The site on the chaperonin-like RbcX protein of Streptophyta poses a mixed chemical problem. Its largely helical surface exposes aromatic and aliphatic side chains among lysines and acidic residues, so a binder must cover the greasy patches while accommodating the charges beside them.

Target sequence: MFVPGFGEKSPEAKAADSLHNFFTFTALKIVLSQLQSYNPDAYKDLMEFAQKSPLKDGDEFVHQLMRVSPQHKTLAMRILEVRSAYASEDFEWDNVQKLSKKRMEESNTKVLREFLQQSSGMS

Starting sequence of the 64-residue minibinder: MSKLWKNLKERMKEPPEEIKELIEYYLKSGNKEKAEKVAKLYAKLEEKKKKIMEELEEEEEEEQ

A model of the two together, with the target as the first chain:
């Protein structure tokens, strides 16, 4: 059976994608605010990276951040931790919540797998 | 002044438009209950956006 290429997302999927990006960049802002007080050197590094980013696709942002240096990998993991904590506030939504949660879990798993591979030298 | 703050302020000016579109979708479908649930999310996103903007303004003054 041939399945044609997909070209459109449901309204729920579009909303979940948009929410995913919103949470990612909200987490970036929160991490920057924390670093400004607690670790000014890391704040400067993250701010410099973010200034060169289009701030458009949250997963792409995190992926590129992880490729810069070991210190930036740590910042990326912090962003994911804050994103997960922030997004865990209670939303009782049918499909949008399920899709957003699923996408976040998939994103976290991919980033963690890449982090461990690069840190361990398995790649 | 950091270009990052200007970019983030611009992106936080409105809630994600896809959420508004979903509300309209459910209203047109006659699913008032789901439309109300999504409208609550919309209001929560607005509240979170406002809180973040306030934090950015406070960061203009250093804290010890």

All structures and binding outcomes here are computational predictions, and none is measured. Initially, the binder's first helix lies against target Phe22, Lys29, Met47 and Leu55, its second against the stretch from Pro11 to Ser18, and its third across a surface including Phe22, Thr26, Tyr86 and Phe91. Each design is compared with the parent sequence, meaning the best one so far.

For R11Q, predicted binding to the target is steady. Binder Arg11, in the first helix, rests against target Leu55 and hydrogen-bonds to its backbone. Glutamine gives up the packing but keeps the bond, which suggests that a neutral donor suffices. The parent sequence is unchanged.

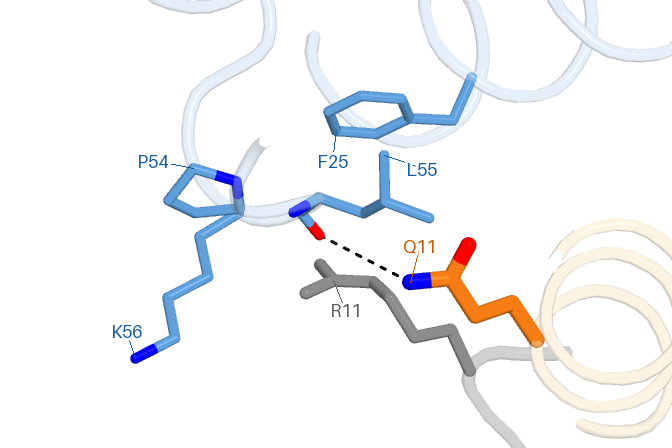
R11Q near target Phe25, Leu55 and Lys56, with the old side chain gray, the new one orange and target residues blue. Dashes in these pictures mark polar contacts in a single prediction; a bond that most other predictions lack is treated as absent in the text.

As a variant of the parent sequence, K34R is expected to bind equally well. Binder Lys34, in the third helix, has no lasting contact with the target, and arginine only grazes target Asn95. The mutation is not kept.

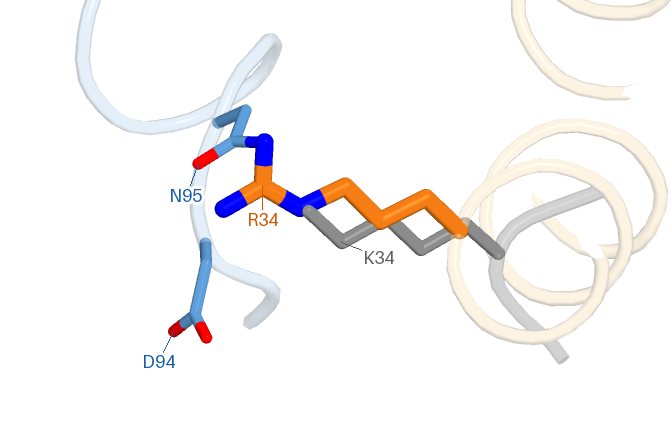
K34R beside target Asp94 and Asn95.

It seems that L56P is inconsequential for modelled binding. Binder Leu56, late in the third helix, leans on target Lys29. Proline loses that contact, as does binder Leu8, while binder Leu22 gains one with target Ala15. Proline usually disrupts helices, but may be tolerated this near the end. Leucine stays.

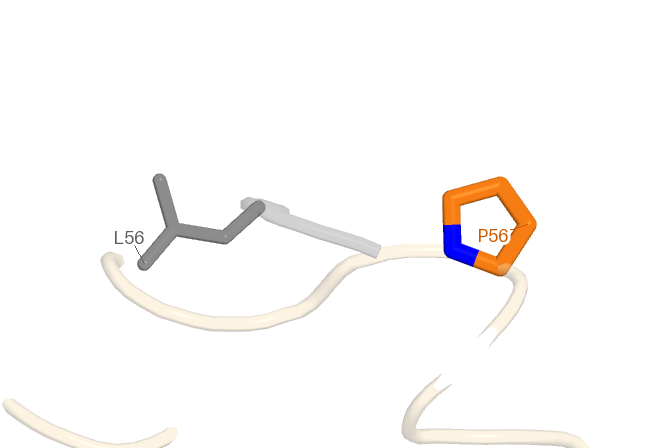
L56P, with the old binder overlaid on the new pose and no target residue close enough to draw.

K37R has no appreciable effect on computed binding. In the binder's third helix, a glancing contact with target Trp93 gives way to an equally faint one with Asp94. No salt bridge forms despite the opposite charges, and the mutation is dropped.

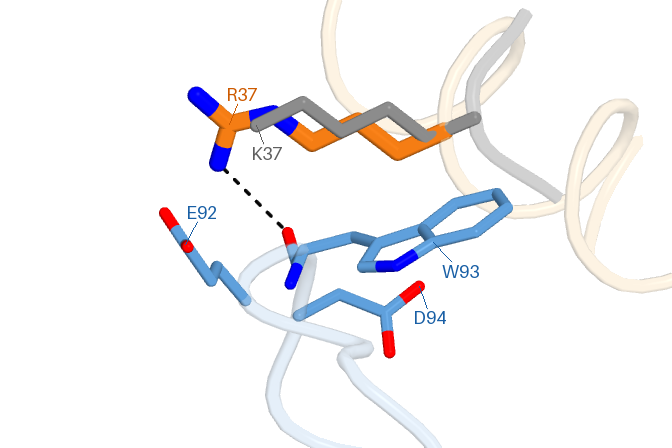
K37R near target Glu92, Trp93 and Asp94.

Variant K49R is predicted to be strongly affinity-enhancing. Binder Lys49, in the third helix, makes no persistent contact, whereas arginine lies against target Phe22. Its flat, charged guanidinium group suits an aromatic ring, a plausible source of the gain. Other contacts shift too: binder Met12 moves from target Lys29 to Phe25, binder Glu55 forms a salt bridge with target Lys29, and binder Glu59 loses its hydrogen bond to target Ser33. This design becomes the parent sequence.

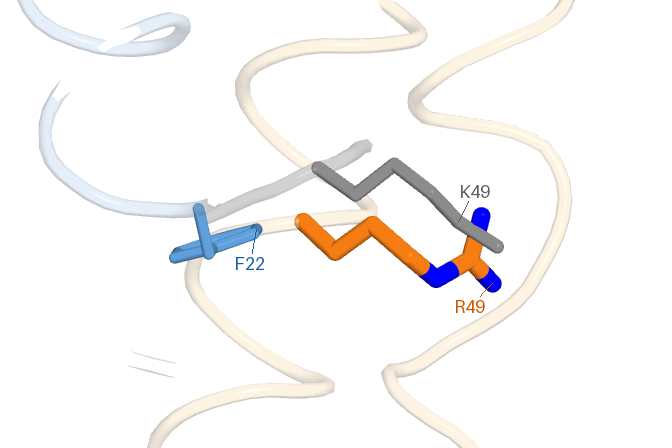
K49R beside target Phe22.

With L22G+R49Q, the parent sequence remains by far the better predicted binder. Binder Leu22, in the second helix, nestles among target Pro11, Glu12, Ala15 and Val96, while binder Arg49 covers target Phe22. Glycine removes the first side chain, and glutamine shortens and neutralizes the second. The complex can no longer be modelled reliably, and this design cannot apportion the loss between the two mutations. Both are discarded.

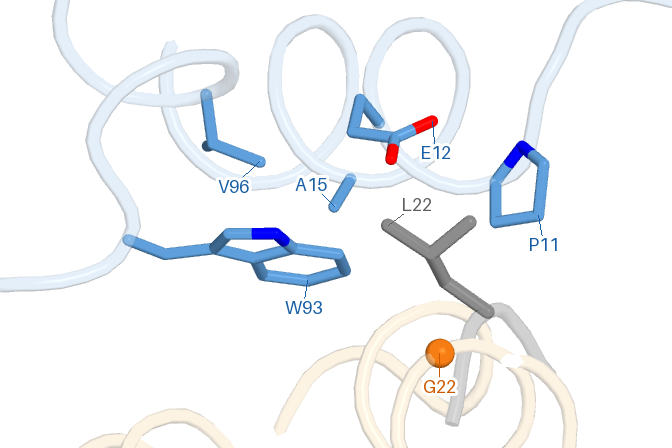
The L22G mutation with target Pro11, Glu12, Ala15, Trp93 and Val96.

For I19L, computed binding is about level. Binder Ile19, in the second helix, sits against target Ala15, whereas leucine lightly brushes target Ala15, Leu19 and Val96. Either hydrophobic shape appears acceptable, and isoleucine is retained.

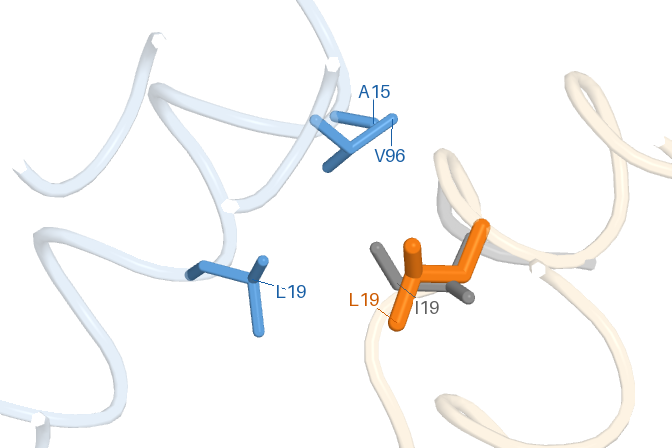
I19L near target Ala15, Leu19 and Val96.

L22I makes a much weaker predicted binder than the parent sequence. The contacts of binder Leu22 with target Pro11, Glu12, Ala15 and Val96 give way to an uncertain binding arrangement. Isoleucine matches leucine in size and hydrophobicity but branches closer to the backbone. Like glycine, it may fail to fill this spot as leucine does, or may support the helix less well. Leucine is kept.

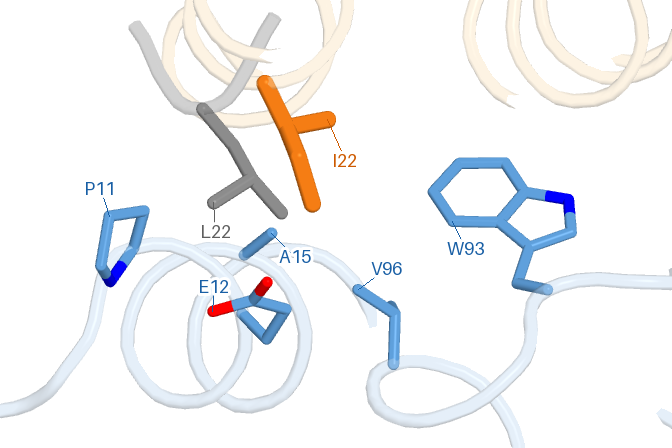
L22I among target Pro11, Glu12, Ala15, Trp93 and Val96.

E55D appears immaterial to predicted binding. Both glutamate and the shorter aspartate form a salt bridge from the binder's third helix to target Lys29, whose flexible side chain can presumably absorb the difference in reach. Glutamate remains.

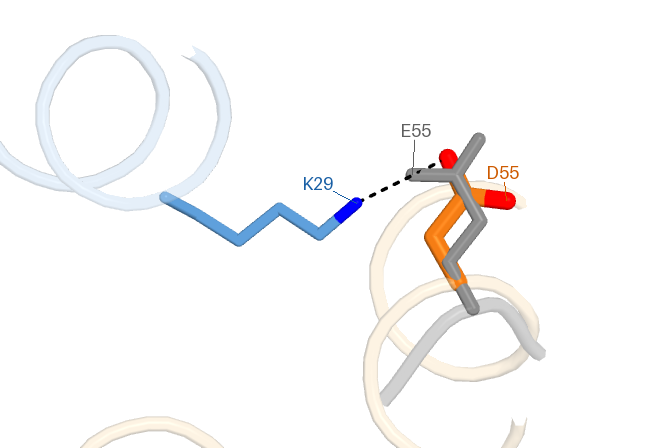
E55D opposite target Lys29.

The computed effect of V38K on binding is essentially null. Binder Val38, in the third helix, has no stable target contact, while lysine pairs with target Asp94 and rests on Val96. The added contacts do not explain the flat outcome, although exposed salt bridges often barely repay the cost of displacing water. The mutation is not adopted.

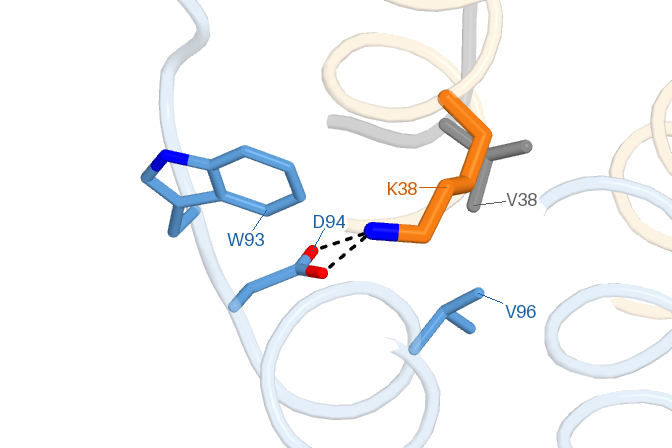
V38K near target Trp93, Asp94 and Val96.

Variant M12L+P15N is modelled as affinity-enhancing. At position 12 in the binder's first helix, leucine keeps methionine's contacts with target Phe22 and Phe25 but releases Thr26. In the following loop, Asn15 skims target Phe22, where proline had no regular contact. Neighboring binder Pro16 now settles against target Ser18 and Phe22, although binder Lys44 loses a hydrogen bond to the backbone of target Asp90. A better-seated loop could account for the gain, but neither mutation can be credited alone. Both enter the parent sequence.

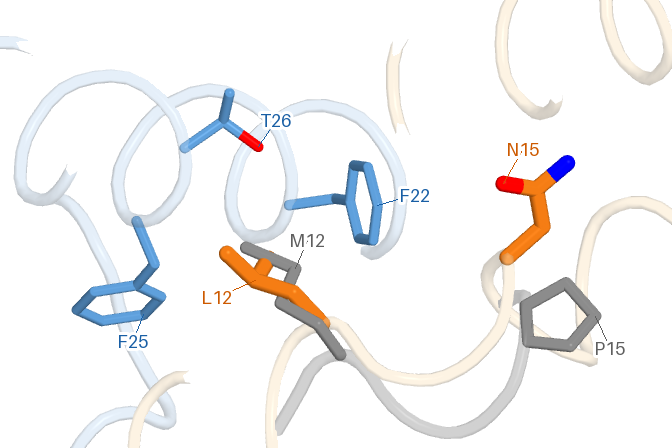
M12L+P15N near target Phe22, Phe25 and Thr26.

If N15I+P16F is introduced, the parent sequence is expected to remain the better binder. In the binder's loop, Ile15 reaches target Ser18, Asn21 and Phe22, more than asparagine does, while Phe16 keeps proline's contact with Phe22 but not Ser18. Binder Leu4, Trp5 and Leu12 lose contacts with target Leu32, Tyr43 and Phe25, respectively, and binder Arg11 gains a backbone hydrogen bond to target Lys56 but also nears its like charge. The bulkier loop may unseat the first helix. The pair is set aside.

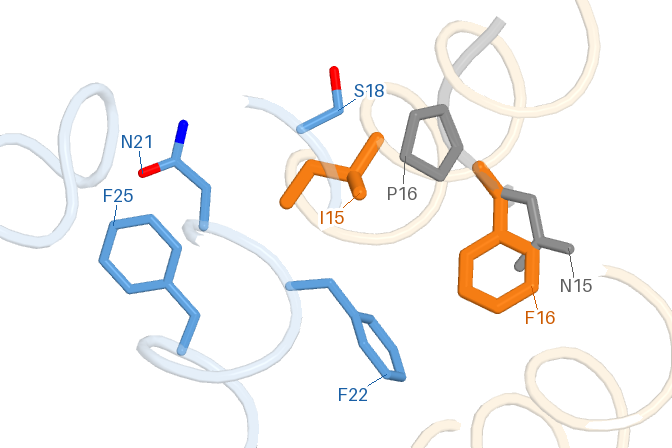
N15I+P16F near target Ser18, Asn21, Phe22 and Phe25, with the old binder overlaid on the new pose.

For Y25Q, modelled binding holds steady. Binder Tyr25, in the second helix, touches target Phe2 and Pro11, and glutamine keeps only Pro11. Binder Ile19 and Leu22 also slip off target Ala15. The ring seems dispensable, but with no gain the parent sequence stands.

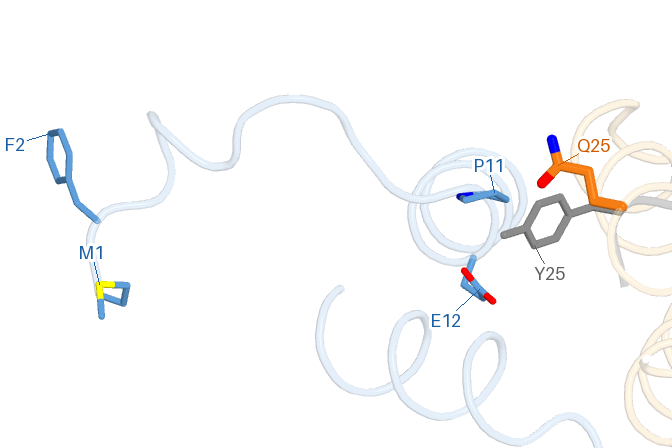
Y25Q near target Phe2, Pro11 and Glu12.

As a variant of the parent sequence, Y26K+L45Q is a weaker predicted binder. In the binder's second helix, Lys26 replaces tyrosine's packing and hydrogen bond to target Glu12 with a salt bridge. In the third, Leu45 fits against target Leu19, Phe22 and Phe23, whereas glutamine only grazes Phe22, Phe23 and Tyr86. A polar amide in this hydrophobic patch is a likely liability, though the tyrosine replacement may also contribute. Neither is carried forward.

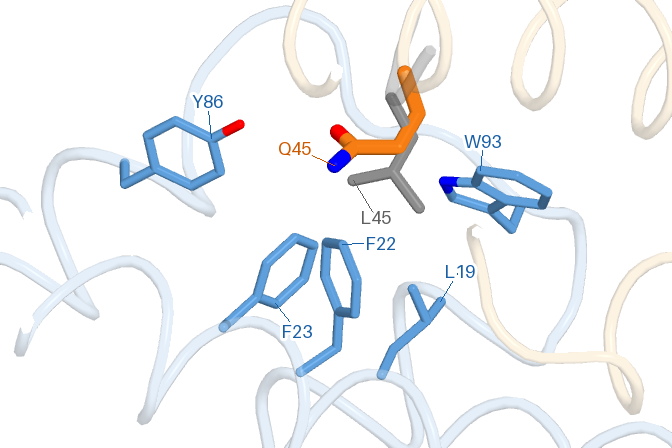
The L45Q mutation among target Leu19, Phe22, Phe23, Tyr86 and Trp93.

It seems that M1S is favorable to predicted binding. Methionine at the binder's amino terminus has no sustained target contact, while serine hydrogen-bonds to target Gln51. A small polar residue may help secure the start of the first helix. The mutation joins the parent sequence.

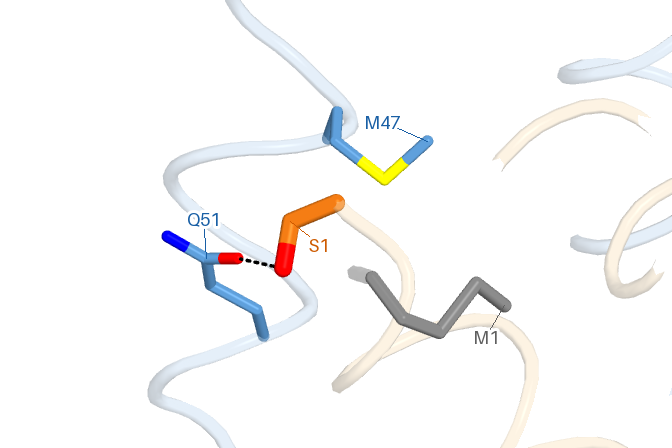
M1S near target Met47 and Gln51, with the old binder overlaid on the new pose.

K48W registers no clear change in computed binding. Binder Lys48, in the third helix, lies along target Tyr86 and Phe91 and forms a salt bridge with Glu89. Tryptophan keeps Tyr86 and adds Ile30 but gives up the other two. The exchange, along with shifts in first-helix contacts, appears to balance out, and lysine stays.

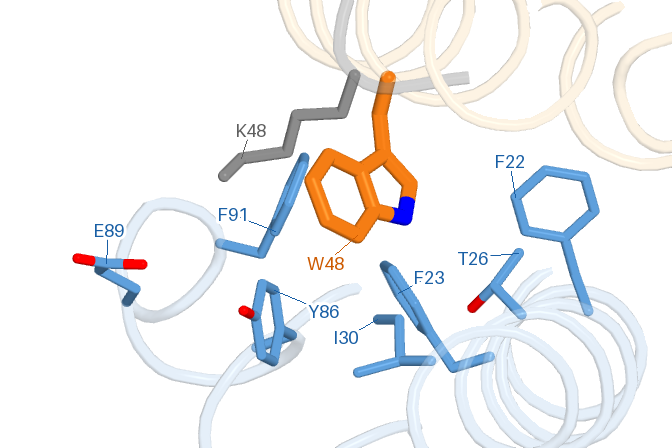
K48W near target Ile30, Tyr86, Glu89 and Phe91.

The best design overall is M1S+M12L+P15N+K49R, which has a confidently modelled interface and is predicted to bind far better than the starting sequence.

Final sequence: SSKLWKNLKERLKENPEEIKELIEYYLKSGNKEKAEKVAKLYAKLEEKRKKIMEELEEEEEEEQ

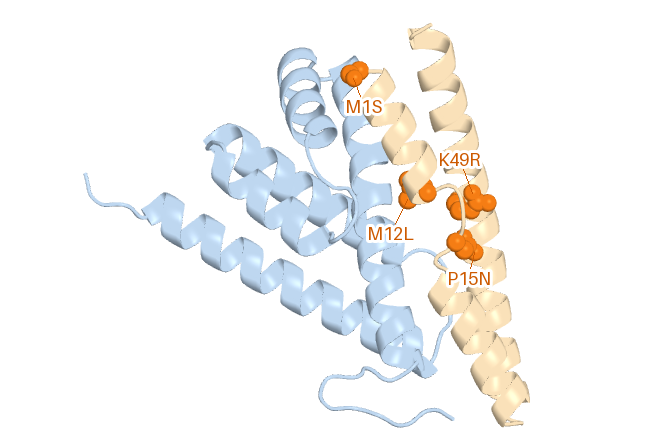
The final complex, with the target pale blue, the binder pale orange and side chains that differ from the start as orange spheres.

The predictions favor a binder that surrounds target Phe22, with arginine at binder position 49, leucine at 45, and Leu12, Asn15 and Pro16 closing in from the first helix and loop. They also favor leucine specifically at binder position 22, against target Pro11, Glu12, Ala15 and Val96. Hydrophobic binder residues Leu4, Trp5, Leu8 and Ile52 extend the modelled interface, though their individual importance is untested. Polar partners complete it: binder Ser1 for target Gln51, a donor at position 11 for the backbone of target Leu55, and an acid at 55 for target Lys29.

The predictions argue against isoleucine at binder position 22 and against three paired changes: glycine at 22 with glutamine at 49, bulky hydrophobic residues at 15 and 16, and lysine at 26 with glutamine at 45. Basic substitutions near target Asp94 bring no expected benefit, so the more promising course is to match side-chain shape to the target's aromatic and aliphatic patches.